The starting design is a minibinder of 87 residues against tRNA pseudouridine(55) synthase from the PVC group. Its second helix runs through the middle of the interface, with the first and third making contacts on either side. All structures and binding outcomes here are computed, not measured.

Target: MANLVQLKMMEDLDGILLVDKPEGMQFSTVIKTLKRKFGLVKVGHGGALDTMASGLFVLLVGGANKFAETLMNADRAYEGAFIKGKSTDTGDIYGREIPQPERVASLAELKGDVFQVEPRYCAVRREGAADYEVVDTGEHKQFLSHVYKFDVSSSDSSNEAHFSLLASKGVIVRALVSEMGAVLSSLRRTRVGKFDVADAVPFSKILEMDSGEFSACVIPASRALR

Starting design: MKTVKERAEEIKADVKEAFEGAEKDPETALYYAYKIVGYAINFLSRYAEYQDDNEKWDIVFELADKYESGGITAEDIDDAIDKIINK

Predicted starting complex, target first:
């Protein structure tokens, strides 16, 4: 499968890989599978992606891992759907139904500077973190993020709404949707900073590649991050 | 703000409760249990990344294997939390 020259090429591989992650897959499975299949020594990422989500997952191979913070701080774009008039403990349709909040936010209230309460099932944040700013409001901590665009389309005849969202780092989409008294039903990350999912390689296609085809998909960091 | 260890204990309890629910009503609760486990794995993955620790990553990868195969248990999550966070 690999010879000494091929192993040295994989050990020296350095750059950014744009993966289109399928819905339902753990982001750690993407990392694990690619490390094992191609013998990669160091693989990081520019921002986790929930299991329910599909779309752009930016991987950092080798020395490109030094750019992790830059990608973690980048703006994100999403599209998806939510179900109006339902609340769950996870903030998505897979959770257990809970009572609706006493007050629901309007769409207008969810644009601009948005303070979010840390949701129960969020990923671990870096301590002392660049991932969010924390605002202490007494019994609960909130973090500041920014919503640049939140466009929603729906009809009176459906409890399902579709959305597009452009937001800063740190926005938790399930939490944002939950503030409207709704639950996230689908989510796709379409952009991280300058990188667009249209330029990503489907994960299933990467699994069919040999090492040469794979290395050709890795964009040198000097070219990717100019 | 809750510490990483406090969050880990909440996750242990949530996973245990979810699997107990699935034992009593597997047709409606098993999918929920697997979603809670998915969040637990995300939690441990982020922690292993912050620690930049290959041994912790290896434990996460074993969990991912069990998750993909459908064989993951609440005890697997408890054990992983103990090894990664409470060690």
């Amino acid at each position: 499968m690999a010879n000494l020259v091929q192993l040295k090429m994989m050990e020296d591989l350095d750059g950014i890989l744009l993966v289109d992650k399928p819905e339902g897959m753990q982001f750690s499975t993407v990392i694990k599978t690619l490390k094992r299949k191609f013998g990669l020594v160091k693989v990081g990422h520019g921002g986790a992606l929930d299991t329910m989500a599909s779309g752009l997952f930016v991987l950092l191979v080798g020395g490109a891992n030094k750019f992790a913070e830059t990608l973690m701080n980048a703006d994100r774009a999403y599209e998806g759907a939510f179900i109006k008039g339902k609340s769950t403990d996870t903030g998505d349709i897979y959770g257990r139904e809970i009572p609706q909040p006493e007050r629901v936010a309007s769409l207008a209230e969810l644009k601009g500077d948005v303070f979010q309460v840390e949701p129960r099932y969020c990923a671990v944040r870096r301590e002392g973190a660049a991932d969010y700013e924390v605002v202490d409001t007494g019994e609960h901590k909130q973090f500041l993020s920014h919503v640049y665009k939140f466009d929603v389309s729906s009809s009176d005849s459906s409890n399902e709404a579709h959305f597009s969202l452009l937001a800063s780092k740190g926005v938790i989409v399930r939490a944002l949707v939950s503030e409207m008294g709704a639950v996230l039903s689908s989510l796709r990350r379409t952009r991280v900073g300058k990188f667009d999912v249209a330029d990503a390689v489907p994960f299933s296609k990467i699994l069919e590649m040999d090492s040469g085809e794979f290395s050709a998909c890795v964009i040198p960091a000097s070219r990717a991050l100019r | 703000m809750k510490t990483v260890k406090e969050r880990a204990e909440e996750i242990k309890a949530d996973v245990k409760e979810a699997f107990e629910g699935a034992e009593k009503d597997p047709e409606t609760a098993l999918y929920y249990a697997y979603k809670i486990v998915g969040y637990a794995i995300n939690f441990l993955s982020r922690y292993a990344e912050y620690q930049d620790d290959n041994e912790k990553w290896d434990i996460v990868f074993e969990l991912a294997d069990k998750y993909e195969s459908g064989g993951i248990t609440a005890e697997d999550i408890d054990d992983a939390i103990d090894k990664i966070i409470n060690k």

## Mutant 1: Y39F/E68D

Problem: Binder Tyr39 packs on target Thr90, Tyr121 and Arg174 and hydrogen-bonds to Asp92. Binder Glu68 hydrogen-bonds to target Thr29. What does Y39F/E68D do?

Solution: Computed binding goes up, making this the running best. Phe39 keeps the packing without the hydrogen bond, while Asp68 holds target Thr29 and adds a salt bridge to Lys32. Either substitution could be responsible.

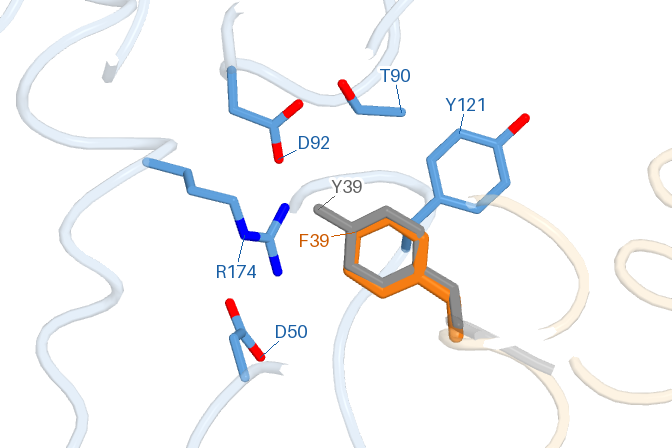
Y39F near target Thr90, Asp92, Tyr121 and Arg174, with the old side chain gray, the new orange and target residues blue. Only one of the repeated predictions is pictured each time, with dashes for its possible hydrogen bonds; a bond that most other predictions lack is treated as absent in the text.

## Mutant 2: E17A/E49Y

Problem: Binder Glu17 forms a salt bridge with target Arg96, and binder Glu49 hydrogen-bonds to target His45. How does E17A/E49Y fare?

Solution: The predicted loss is large, and no reliable pose emerges. Alanine cannot pair with arginine, and tyrosine may be too bulky, but their effects cannot be separated.

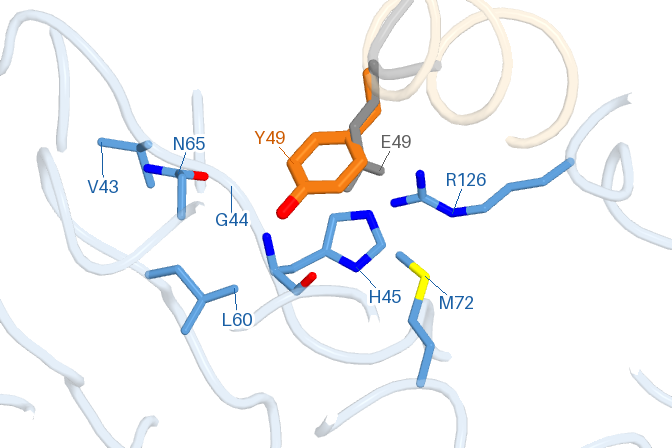
E49Y laid onto the earlier pose, near target Gly44 and His45.

## Mutant 3: A64F

Problem: Binder Ala64 grazes target Ser28, Thr29 and Lys32. What follows from A64F?

Solution: The modelled interaction gets much weaker, leaving the placement uncertain. A phenyl ring probably needs more room than this target helix allows.

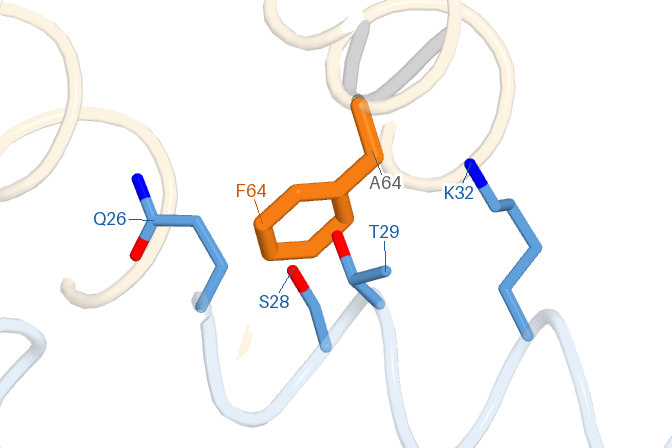
A64F laid onto the earlier pose, near target Ser28, Thr29 and Lys32.

## Mutant 4: F39W

Problem: Binder Phe39 rests against target Thr90, Tyr121 and Arg174. How does F39W compare?

Solution: It underperforms in silico. Trp39 keeps target Tyr121 and hydrogen-bonds to the Cys122 backbone, but leaves Thr90 and Arg174. A single ring seems to fit better.

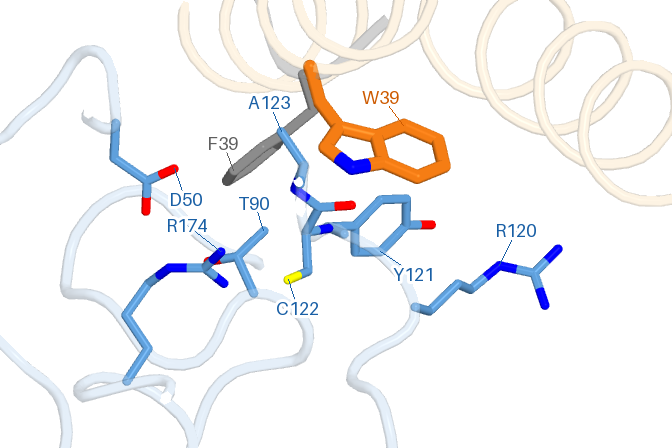
F39W among target Thr90, Tyr121, Cys122 and Arg174.

## Mutant 5: E49Q/D52E

Problem: Binder Glu49 contacts target His45, and binder Asp52 pairs with target Lys42. What happens with E49Q/D52E?

Solution: Computed binding falls sharply, with no dependable pose. Removing one charge or lengthening the other side chain may disturb these polar contacts, though the culprit is unclear.

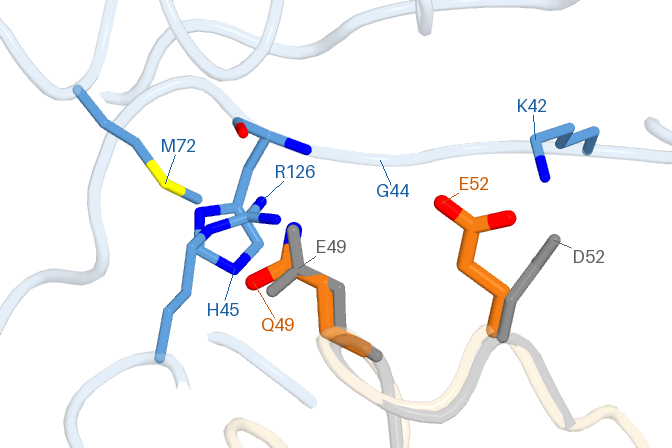
E49Q/D52E laid onto the earlier pose, near target Lys42 and His45.

## Mutant 6: S45A/F61Q

Problem: Binder Ser45 touches target Phe27, while binder Phe61 lies on target Ile31, Lys32 and Lys35. What is the effect of S45A/F61Q?

Solution: The pair is expected to hurt badly, and the binder cannot be placed confidently. Lost aromatic packing is a plausible cause, but S45A may contribute.

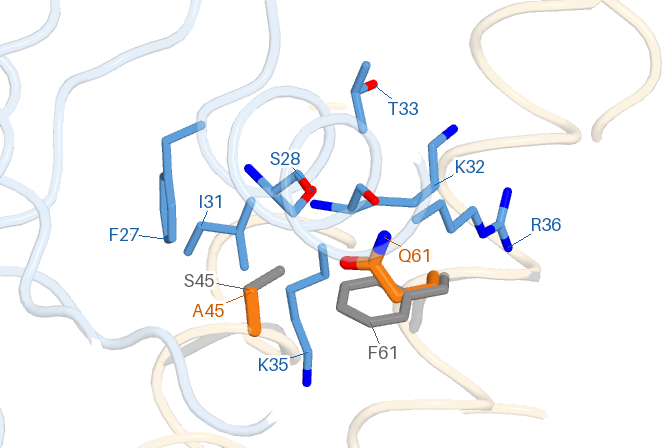
S45A/F61Q laid onto the earlier pose, near target Phe27, Ile31, Lys32 and Lys35.

## Mutant 7: D14S

Problem: Binder Asp14 forms a salt bridge with target Arg120 and a hydrogen bond with Tyr121. What does D14S change?

Solution: It brings a predicted gain and becomes the running best. Ser14 hydrogen-bonds to target Arg120 and packs on Tyr121, while binder Glu17 loses its bridge to target Arg96. These contacts do not explain the gain.

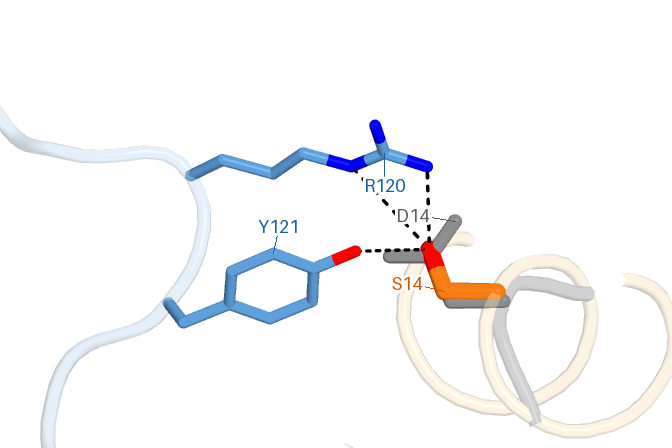
D14S beside target Arg120 and Tyr121.

## Mutant 8: N42I

Problem: Binder Asn42 packs on target Phe27. How does N42I perform?

Solution: The modelled interaction gets far weaker, and the pose is unreliable. Branched, nonpolar isoleucine may fit poorly beside polar target residues such as Gln26 and Thr51.

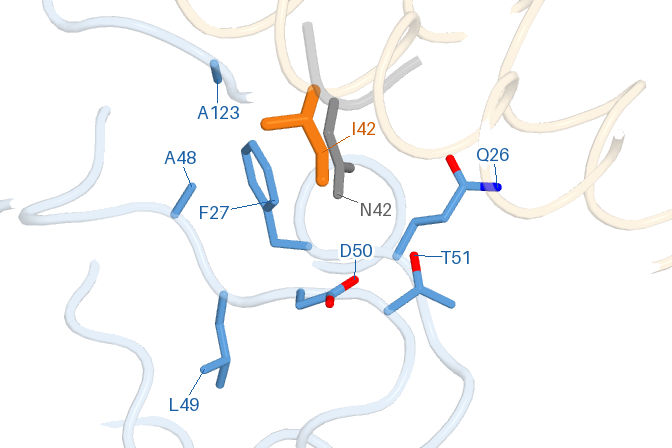
N42I near target Gln26, Phe27 and Thr51.

## Mutant 9: R46D

Problem: In the running best, binder Arg46 packs on target Ala123. What comes of reversing its charge with R46D?

Solution: The mutant outperforms in silico and is carried forward. Asp46 packs on target Ala123 and Val124, and binder Asn42 gains a hydrogen bond to target Thr51. The shorter side chain may let the helix settle closer.

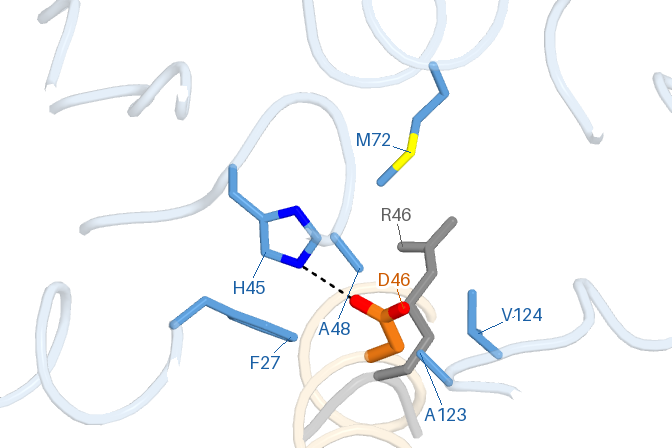
R46D near target His45, Ala123 and Val124.

## Mutant 10: Y67W

Problem: Binder Tyr67 leans on target Gln26. What does Y67W do?

Solution: Computed binding drops steeply, without a trustworthy pose. The wider indole may not fit, though this is conjecture.

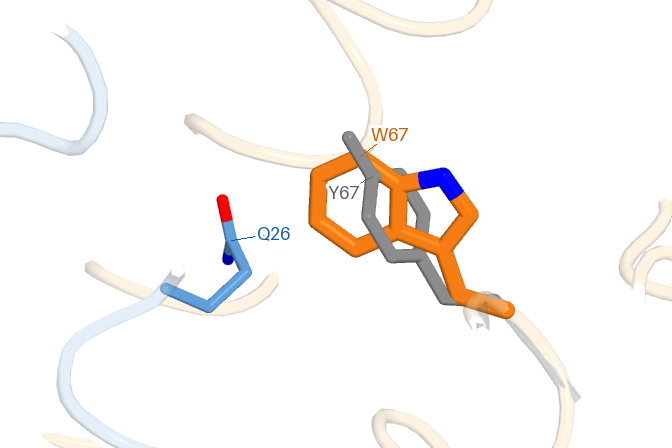
Y67W laid onto the earlier pose, beside target Gln26.

## Mutant 11: Y31W/Y32F

Problem: Binder Tyr31 packs on target Tyr94. Binder Tyr32 packs on target Asp89, Gly95 and Arg96 and hydrogen-bonds to Asp89. How does Y31W/Y32F fare?

Solution: A large predicted loss follows. Both rings keep their packing, but the bond to target Asp89 disappears, as do hydrogen bonds from binder Ser14 and Asn42. The missing hydroxyl may matter, although neither substitution is tested alone.

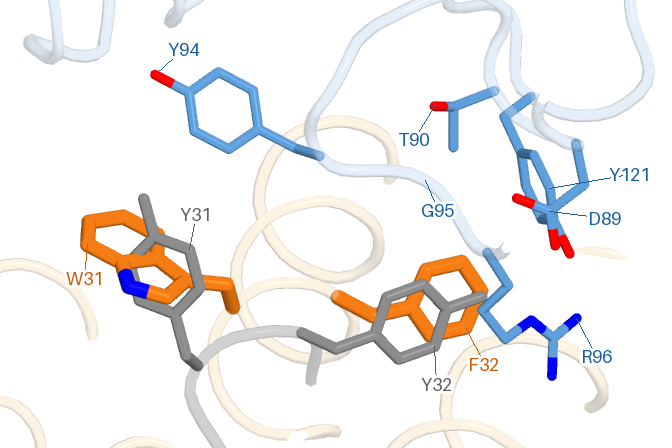
Y31W/Y32F near target Asp89, Tyr94, Gly95 and Arg96.

## Mutant 12: D52L

Problem: Binder Asp52, in a loop, forms a salt bridge with target Lys42. What follows from D52L?

Solution: It is expected to hurt. Leu52 only brushes the lysine, and binder Arg7 loses its bridge to target Glu118. The lost charge pairing is a likely reason.

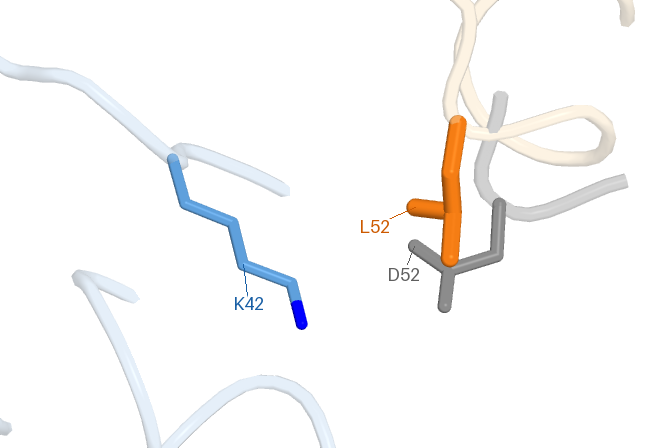
D52L beside target Lys42.

## Mutant 13: R7Q/E49L

Problem: Binder Arg7 pairs with target Glu118. Binder Glu49 packs on target Gly44 and His45 and hydrogen-bonds to the His45 backbone. How does R7Q/E49L compare?

Solution: The modelled interaction gets weaker. Gln7 makes only glancing contact, and Leu49 keeps just the packing on target His45. Either lost polar link could account for this.

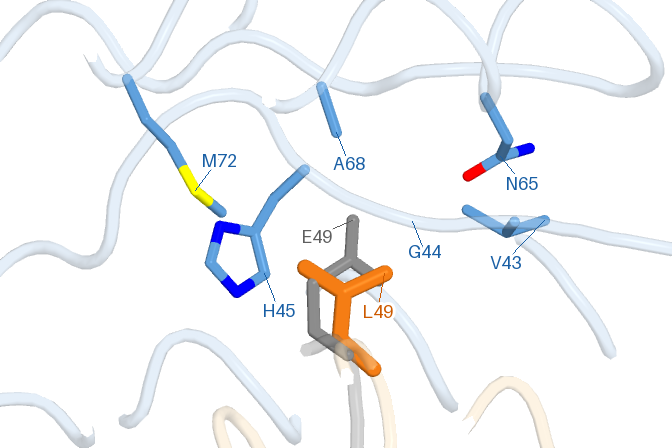
E49L near target Gly44 and His45.

## Mutant 14: E49H/A64T

Problem: Binder Glu49 holds the backbone of target His45, and binder Ala64 lightly touches target Ser28, Thr29 and Lys32. What happens with E49H/A64T?

Solution: Computed binding goes up, giving a new running best. His49 preserves the glutamate's contacts, while Thr64 packs on its three target neighbours and hydrogen-bonds to Ser28. Threonine may fill a gap too small for phenylalanine, but the gain belongs to the pair.

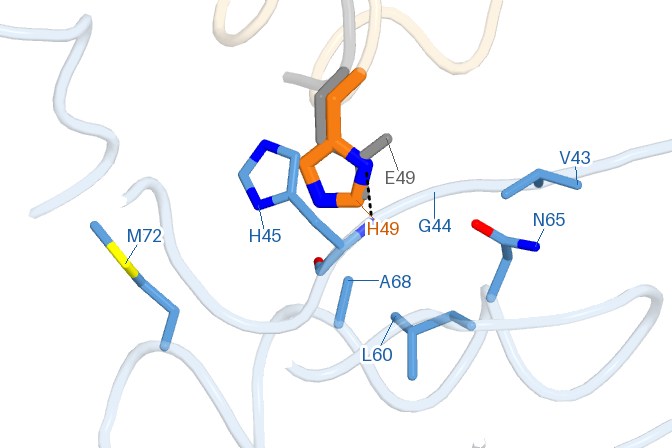
E49H near target Gly44 and His45.

## Mutant 15: S14D

Problem: Binder Ser14 hydrogen-bonds to target Arg120 and Tyr121. What does restoring aspartate with S14D do?

Solution: Predicted binding is essentially unchanged, so Ser14 stays. Asp14 regains the salt bridge to target Arg120 and keeps its hold on Tyr121. Serine's earlier advantage may depend on the surrounding sequence.

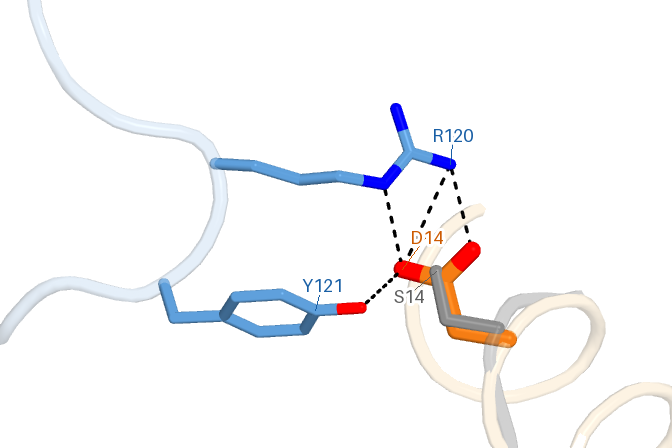
S14D beside target Arg120 and Tyr121.

## What the target wants

The overall best is mutant 14, carrying D14S/Y39F/R46D/E49H/A64T/E68D. Its modelled interface is confident, and its predicted binding is far stronger than the starting design's.

Final design: MKTVKERAEEIKASVKEAFEGAEKDPETALYYAYKIVGFAINFLSDYAHYQDDNEKWDIVFELTDKYDSGGITAEDIDDAIDKIINK

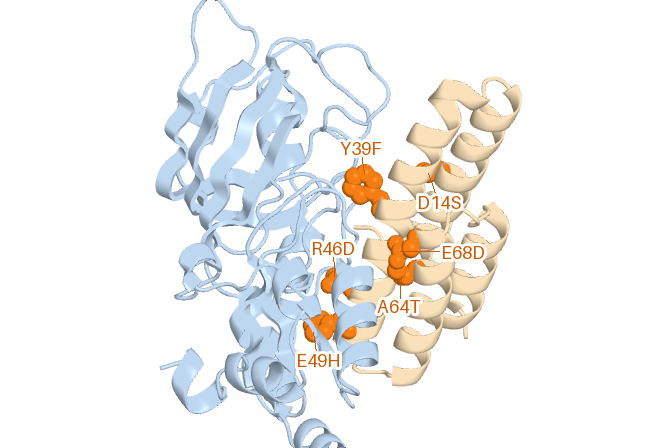
The final complex, with the target pale blue, the binder pale orange and side chains that differ from the start as orange spheres.

On the binder's central helix, the predictions favor a single aromatic ring at 39 against target Tyr121, Asn42 beside target Phe27, and aspartate over arginine at 46. Paired substitutions more tentatively support Tyr31 and Tyr32 against the target's Asp89 to Arg96 loop, and histidine or glutamate at 49 to bond with the target His45 backbone.

On the third helix, they favor keeping Tyr67 and, less certainly, Phe61, a small polar residue at 64 and Asp68 facing target Lys32. At the edges, the best models pair binder Asp52 with target Lys42 and binder Arg7 with target Glu118, while position 14 accepts serine or aspartate.

The predictions argue against tryptophan at binder positions 39 and 67, phenylalanine at 64, and nonpolar replacements for Asn42 and Asp52.